# Antibody Fv binding to FMN reductase (NADPH)

The target was FMN reductase (NADPH) from Betaproteobacteria.

Target sequence: MSNRIAIIAGSPSEGSRSAALAGHAAERLAARGIATRTVHVRRLPAEELLQARSGIGTSEALRTIAESAAVVIATPVYKASFSGLLKVFLDLLPIDGLRGKAVLPLATGASPGHMLALDYGLRPVLAALGAYPVLPSVYGLDSQLTNPAEGRLVIEPVLELRLLEGVDRLAEAVRKSAPVQHTLHEATLT

Starting Fv, numbered sequentially along each chain: VH: EVQLVQSGAEVKKPGESLRISCKGSGYSFTSGAIEWVRQMPGKGLEWMGDIITSFGVITYSPSFQGHVTISADKSISTAYLQWSSLKASDTAMYYCARELGLSRRVFAYWGQGTLVTVSS VL: DIVMTQTPLSLPVTPGEPASISCKSSQSLLDSDDGTNMVTWYLQKPGQSPQLLIYWASKRASGVPDRFSGSGSGTDFTLKISRVEAEDVGVYYCQNSLNIRVTFGQGTKLEIK

Co-folded model of the target and the binder:
Amino acid sequence: MSNRIAIIAGSPSEGSRSAALAGHAAERLAARGIATRTVHVRRLPAEELLQARSGIGTSEALRTIAESAAVVIATPVYKASFSGLLKVFLDLLPIDGLRGKAVLPLATGASPGHMLALDYGLRPVLAALGAYPVLPSVYGLDSQLTNPAEGRLVIEPVLELRLLEGVDRLAEAVRKSAPVQHTLHEATLT
Amino acid sequence: EVQLVQSGAEVKKPGESLRISCKGSGYSFTSGAIEWVRQMPGKGLEWMGDIITSFGVITYSPSFQGHVTISADKSISTAYLQWSSLKASDTAMYYCARELGLSRRVFAYWGQGTLVTVSS
Amino acid sequence: DIVMTQTPLSLPVTPGEPASISCKSSQSLLDSDDGTNMVTWYLQKPGQSPQLLIYWASKRASGVPDRFSGSGSGTDFTLKISRVEAEDVGVYYCQNSLNIRVTFGQGTKLEIK
């Protein structure tokens, strides 16, 4: 596996549409040879999250973010913004915790009118964490996503094309940031 | 090439403080964690804890929580292991180590070790 | 924490003969995400720092001779040396690589008879 991309699943719900959209993104990244690892924020210890205090239960999640070249952030739209659960997790990161990392925001919600309001809420938080670049968000309407209990995720073609474009940009960002350890190693052998 | 160079051997008395160091070179110091491993005389390896250098997130083994302090200074690519009050039982060899690329918990690079002797 | 148990603890070997070291974990070391068995083997030669030999149960680290091999799955793992050489003397450790909190086996001291 080459470089790793972390996925932050910020929905409090099992089987959420935003997590399903992120899962589809992960499948496309894997097809391009890019490993992913998902942090399911809802599975992290609530006491550590609510006290903004990392411990053994959140240490692996924080290590996953620290070691990743890029991040996919998936969230439902709640109250015209990203989820509170996602914010609680982001609060565990140090002030520059996303420095040098490309971010692809993915969100789902009921109304087309929430896309701009979502970006207005989330992008300042990502900027404060040092994220760059923050790619164009992929926003899915609930009506564009069918996540049947035993079926394949069904994505409206227009949304899927936007997702694939976002994934391609993210994969390119990871490729550009790849370490040059082979060059350094070869130089020391001559 | 990845190198971890540790500070020199120390001879101390019980109750004294001590900080030993591990300087990394040949890689991006903030791209992972620095691990600390103790080896008591004639004994096996014991993982003490680590620091994710970019985040400053520290994880301790339960046996070492509260007994040592792990820290790092990113500006000089150096991690530290520190005691506020040494005990004779702290006499040991201390290694720092680093993982192999993205191979989680696989320690491919080791410092030369720092021998700490604590005796009255 | 996952307990790693090595046998034997002392292993005298005649040069040129095979050697085998067992490592058992108290819990499965199978990473459910990618199916990898997360066990690592080190050699600490006399007076030296540990050096990586095998990771992911069976993958040799760069520069490790092919006489070293690892195998096993779940909770049972084995390190084999097909023909022991004098330079193989030292203490071999297995390690849990599954959990963030790392644990080592007790070590197996390999000696030349």

All structures and binding outcomes here were computed rather than measured.

## Heavy-chain loops around target Leu62 and Arg63

With heavy-chain V57L+R105F, predicted binding improved. In CDR-H2, Leu57 lay against target Leu62, as valine had. In CDR-H3, Arg105 had sat near the equally positive target Arg63, whereas Phe105 packed against that residue and Glu60. The pose shifted, and heavy-chain Glu35 gained a salt bridge to target Arg63. Relief of repulsion plausibly helped, although neither change was tested alone. This variant became the parent sequence.

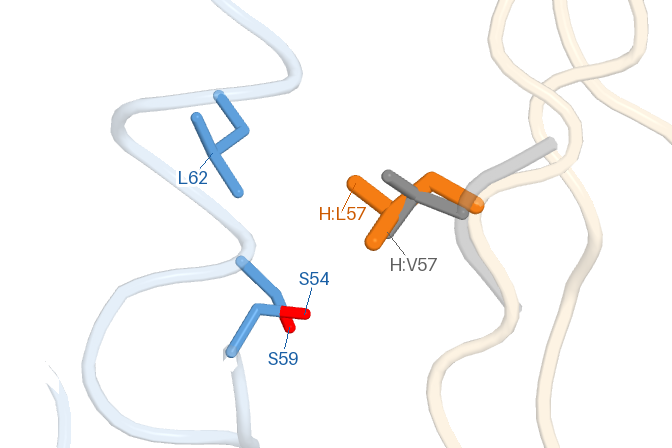
Heavy-chain V57L, with the old side chain gray, the new one orange, and target Ser54, Ser59 and Leu62 blue. Dashes in these pictures mark polar contacts in a single prediction; a bond that most other predictions lack is treated as absent in the text.

In terms of predicted binding, heavy-chain F105I was a step backward. Isoleucine lost the ring's contacts with target Glu60 and Arg63, perhaps for lack of reach, and heavy-chain Thr59 also came off the target. Phe105 stayed.

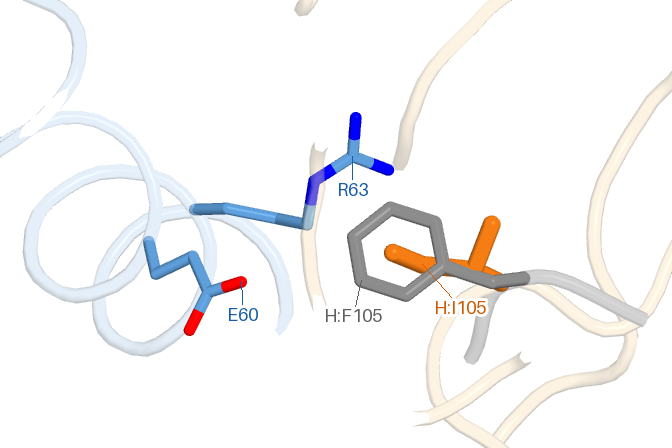
Heavy-chain F105I beside target Glu60 and Arg63.

Engineered into the parent sequence, heavy-chain F55K+L57V greatly weakened predicted binding and was dropped. Phe55 in CDR-H2 had covered target Ile65, Ala66, Leu93, Pro94 and Gly97. A charged lysine probably suited this nonpolar patch poorly, but the variant could not be placed reliably, so its contacts were unknown.

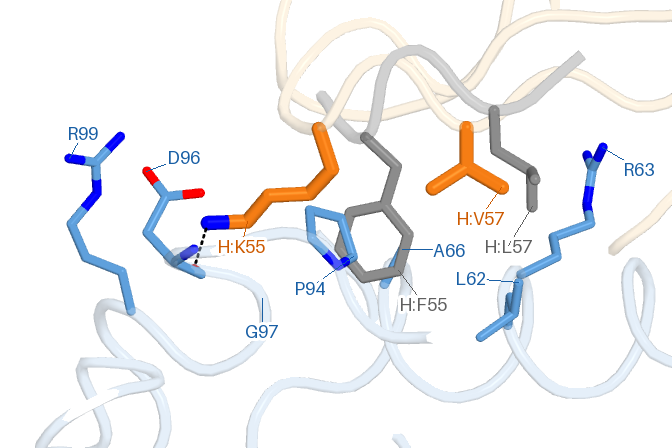
Heavy-chain F55K+L57V with target Leu62, Ala66, Pro94 and Gly97.

For heavy-chain A33E + light-chain N99Y, the computed verdict was an impaired binder. Ala33 in CDR-H1 had grazed target Arg63. Glutamate formed a salt bridge there but sat near the negative target Glu67, and heavy-chain Glu35 lost its bridge. In CDR-L3, Tyr99 lost asparagine's faint contact with target Glu60. Either change could have been responsible, and neither was kept.

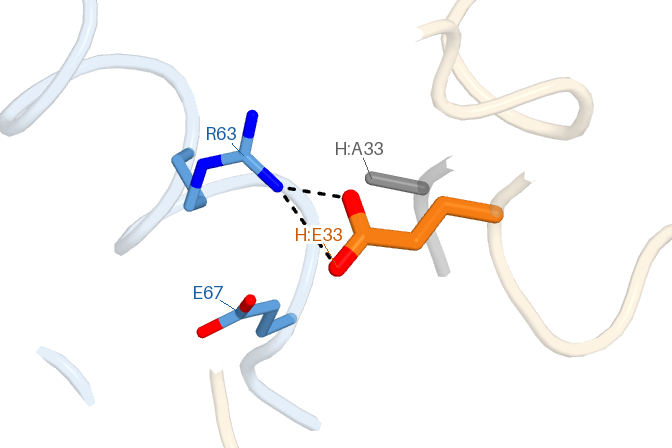
Heavy-chain A33E beside target Arg63 and Glu67.

## Polar contacts with target Ser59, Arg37 and Glu67

With heavy-chain L57V+T59S, predicted binding was about the same, and the parent sequence stood. Valine still met target Leu62. Serine, also in CDR-H2, kept threonine's hydrogen bond to target Ser59 but lost its packing there and on Ile56. The smaller pair appeared sufficient.

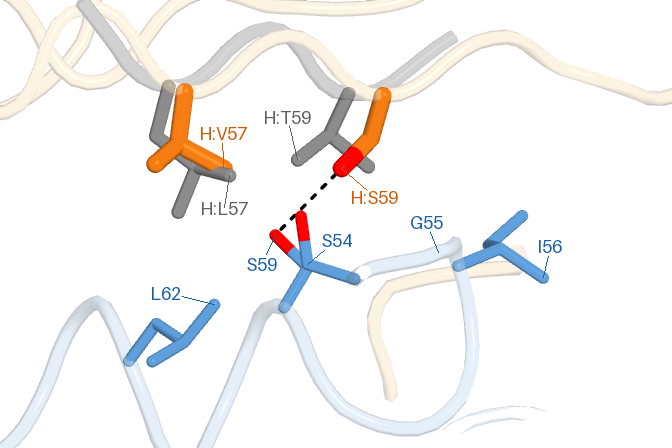
Heavy-chain L57V+T59S with target Ile56, Ser59 and Leu62.

In modelled binding, light-chain D33Y was neither a gain nor a loss, and it was not adopted. This CDR-L1 residue traded a salt bridge with target Arg37 for glancing contacts with Arg37, Thr38 and His40. The bridge seemed dispensable, possibly because light-chain Asp31 paired with the same arginine.

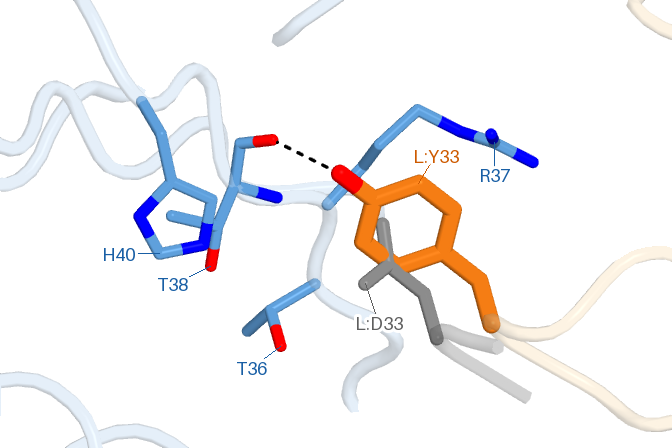
Light-chain D33Y with target Arg37, Thr38 and His40.

Introducing heavy-chain T59L+R104N loosened predicted binding. Leu59 touched target Ile56 but had no hydroxyl to offer target Ser59. Asn104 in CDR-H3 lost arginine's hydrogen bond to target Thr64 and salt bridge to Glu67. Lost polar contacts at either position may have mattered, and the pair was discarded.

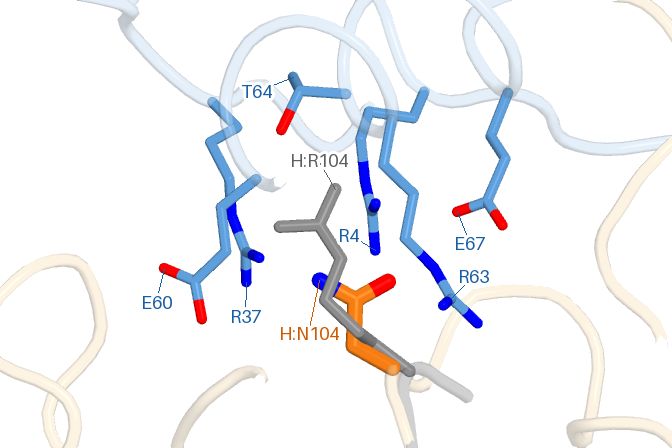
Heavy-chain R104N with target Arg63, Thr64 and Glu67.

The heavy-chain R104Q variant was computed to be an equivalent binder. Glutamine rested on target Arg63 and hydrogen-bonded to Glu67. Shedding arginine's repulsion with target Arg37 and Arg63 may have offset the lost salt bridge. Arg104 was retained.

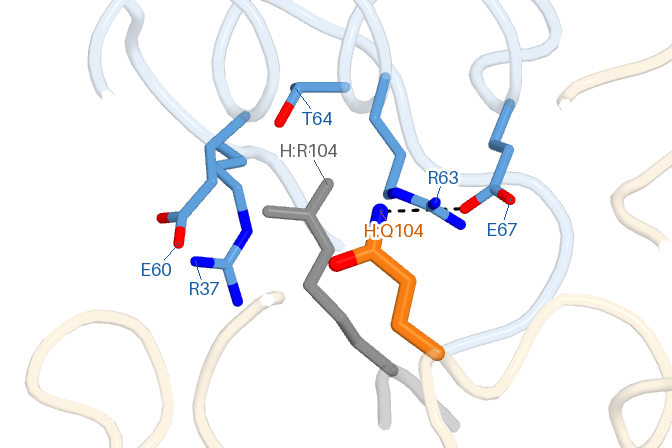
Heavy-chain R104Q with target Arg37, Arg63 and Glu67.

## CDR-L3 and CDR-H3 along the target helix

With heavy-chain F105M + light-chain I100F, predicted binding suffered. Methionine only brushed target Arg63, where the ring had packed on both it and Glu60. In CDR-L3, Phe100 added target Ser59 and Arg63 to isoleucine's contacts with Ile56 and Glu60, but lost a backbone hydrogen bond to Glu60. The wider contact apparently did not cover the losses, and the parent sequence stood.

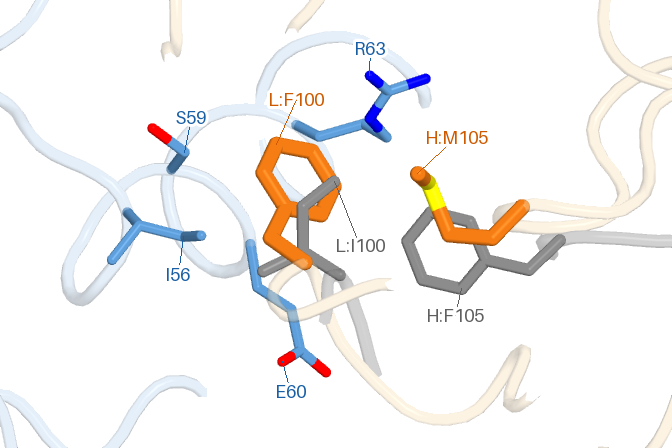
Light-chain I100F + heavy-chain F105M with target Ile56, Ser59, Glu60 and Arg63.

In terms of predicted binding, light-chain I100Y was an improvement, and it was carried forward. Like phenylalanine, tyrosine gave up the backbone hydrogen bond and spread across target Ile56, Ser59, Glu60 and Arg63. As the pose moved, heavy-chain Arg104 gained a salt bridge to target Glu60 while keeping the one to Glu67. Broader packing and the added bridge may both have contributed.

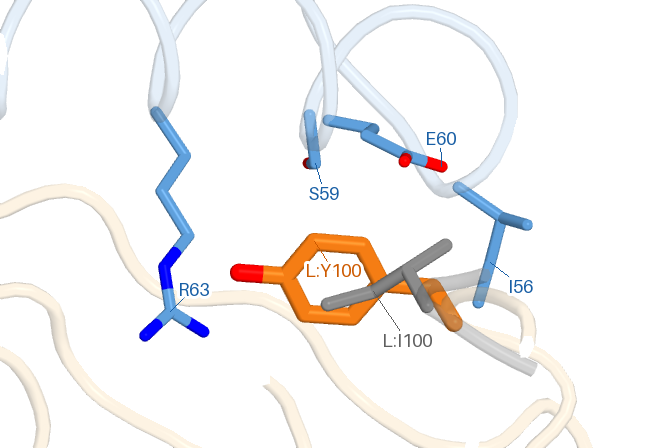
Light-chain I100Y with target Ile56, Ser59, Glu60 and Arg63.

Built into this new parent sequence, heavy-chain R104P + light-chain R101P weakened modelled binding and was set aside. Pro101 in CDR-L3 kept arginine's contact with target Ile56. Heavy-chain Pro104 lost the salt bridges to target Glu60 and Glu67 and the hydrogen bond to Thr64, which seemed the likelier cost.

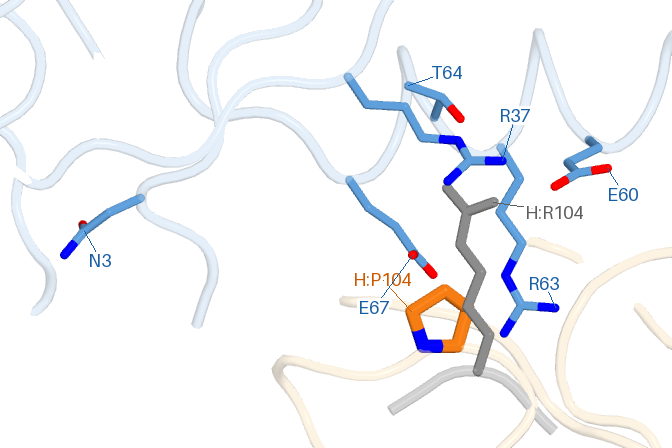
Heavy-chain R104P with target Glu60, Thr64 and Glu67.

For heavy-chain S28D+R104S, the prediction was an impaired binder. Position 28 in CDR-H1 made no lasting target contact before or after. Ser104 hydrogen-bonded to target Arg63 and Glu67, but probably could not replace arginine's reach between Glu60 and Glu67. Neither change was kept.

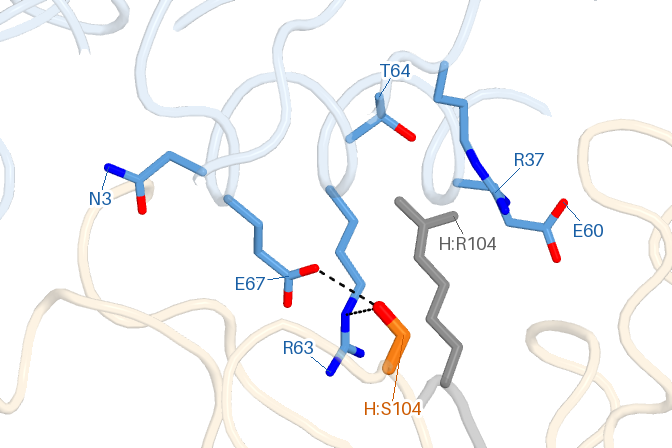
Heavy-chain R104S with target Glu60, Arg63 and Glu67.

With heavy-chain L102Y + light-chain Y100F, predicted binding suffered badly, and the variant was dropped. Leu102 in CDR-H3 had skimmed target Ser2, whereas tyrosine lay against target Glu67. Light-chain Phe100 held target Ile56 and Glu60 but lost Ser59 and Arg63. The bulkier heavy-chain residue may have displaced the Fv, though the contacts did not explain so large a loss.

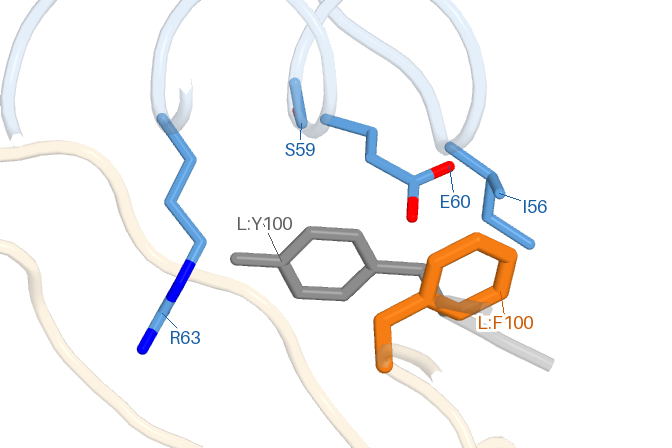
Light-chain Y100F with target Ile56, Ser59, Glu60 and Arg63.

## The nonpolar patch and the surroundings of target Arg63

In computed binding, heavy-chain I52L+F55W + light-chain R101P was a step forward, and it became the parent sequence. In CDR-H2, Leu52 kept the contact with target Arg63, while Trp55 covered phenylalanine's patch and also reached target Leu62. Light-chain Pro101 still met target Ile56, and light-chain Tyr100 switched from packing on target Arg63 to hydrogen-bonding with it. The larger ring was a plausible contributor, but its effect was not isolated.

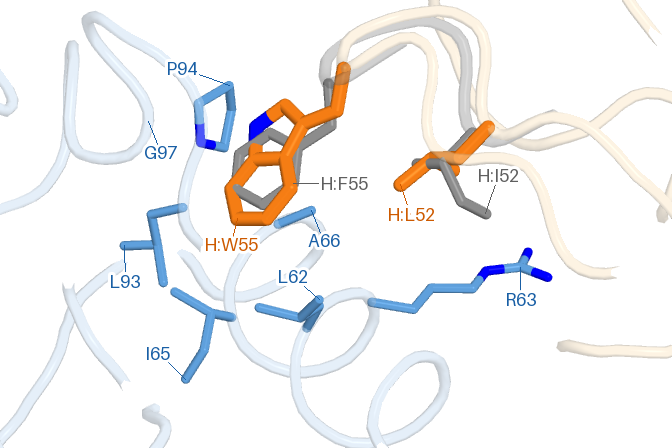
Heavy-chain I52L+F55W with target Leu62, Arg63, Ile65, Leu93 and Pro94.

Introducing heavy-chain G32F+A33L+W55F sharply loosened predicted binding, and no dependable pose emerged. In CDR-H1, Gly32 had made no stable contact and Ala33 had only grazed target Arg63. Bulky replacements might have distorted that loop, while position 55 offered the nonpolar patch a smaller ring. The parent sequence was kept.

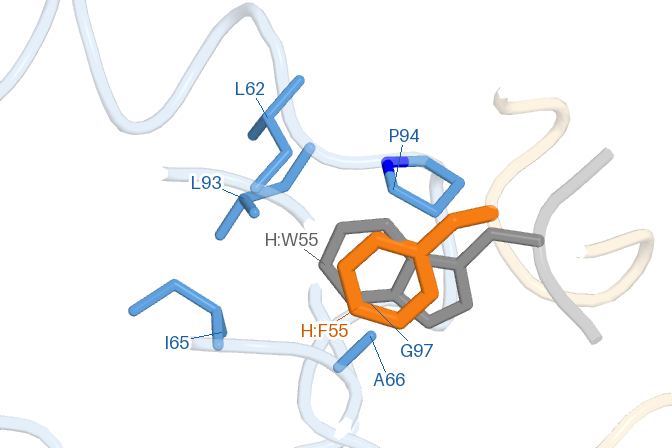
Heavy-chain W55F with target Leu62, Ile65, Leu93 and Pro94.

For heavy-chain E35D+G101F + light-chain Y100F, the modelled verdict was a poorer binder. Asp35 in CDR-H1 lost a marginal contact with target Arg63, and Phe101 in CDR-H3 gained one with target Met1. Light-chain Phe100 lost the hydrogen bond to target Arg63, packed there instead and gained a backbone hydrogen bond to Glu60. These exchanges pointed to no single cause, and the variant was discarded.

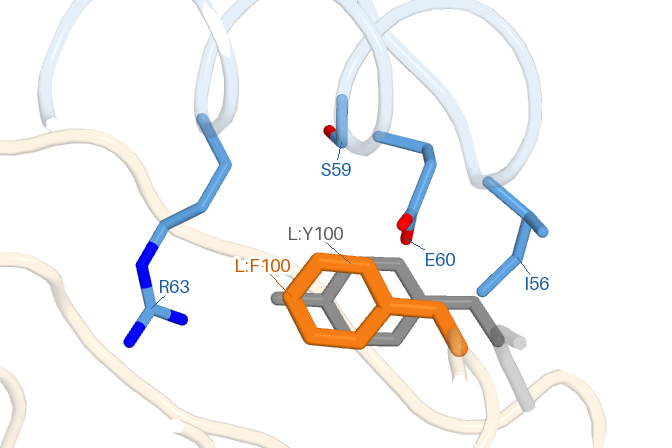
Light-chain Y100F beside target Ile56, Ser59, Glu60 and Arg63.

With heavy-chain A33P+G56N + light-chain G35K, predicted binding was essentially unaffected. Pro33 packed more fully on target Arg63 than alanine had, perhaps balancing the loss of heavy-chain Asp50's salt bridge to it. The other changed positions, in CDR-H2 and CDR-L1, stayed clear of the target. None of these changes was adopted.

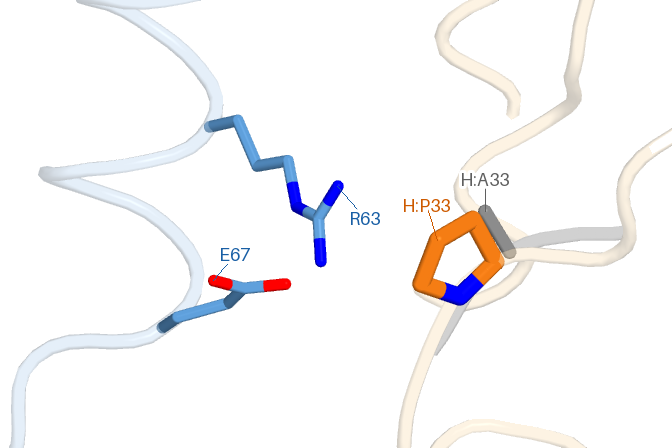
Heavy-chain A33P beside target Arg63 and Glu67.

## The whole interface

The best design combined heavy-chain I52L+F55W+V57L+R105F with light-chain I100Y+R101P. Its interface was modelled with confidence, and its predicted binding was far better than that of the starting Fv.

Final sequence: VH: EVQLVQSGAEVKKPGESLRISCKGSGYSFTSGAIEWVRQMPGKGLEWMGDILTSWGLITYSPSFQGHVTISADKSISTAYLQWSSLKASDTAMYYCARELGLSRFVFAYWGQGTLVTVSS VL: DIVMTQTPLSLPVTPGEPASISCKSSQSLLDSDDGTNMVTWYLQKPGQSPQLLIYWASKRASGVPDRFSGSGSGTDFTLKISRVEAEDVGVYYCQNSLNYPVTFGQGTKLEIK

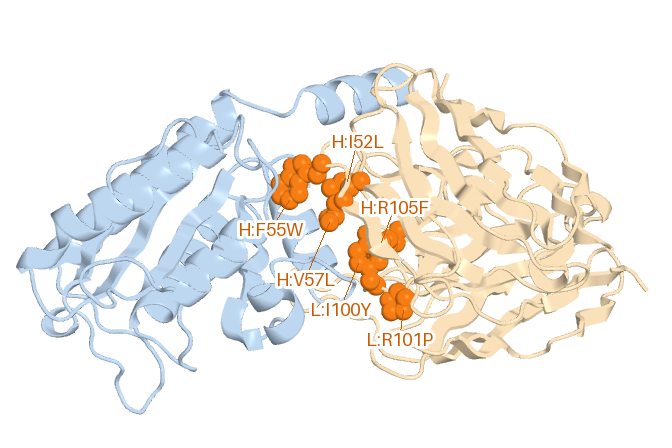
The final complex, with the target pale blue, the binder pale orange and side chains that differ from the start as orange spheres.

The predictions favored a large aromatic at heavy-chain 55, over the target patch around Leu62, Ile65, Leu93 and Pro94, and tyrosine at light-chain 100, against target Ile56, Ser59 and Glu60. Heavy-chain Asp50 and Glu99 supplied acidic partners for target Arg63. Heavy-chain 104 did best with a long polar side chain reaching target Glu67, either arginine or, where tested, glutamine. Phenylalanine was preferred at heavy-chain 105, although it was not among the final design's main contacts. Heavy-chain 57 and 59 tolerated smaller residues, and light-chain 33 did not need its charge.

The predictions disfavored isoleucine at heavy-chain 105. They also went against variants with lysine at heavy-chain 55, short side chains at heavy-chain 104, glutamate or leucine at heavy-chain 33, or phenylalanine at light-chain 100, though each of these was tested only alongside other changes.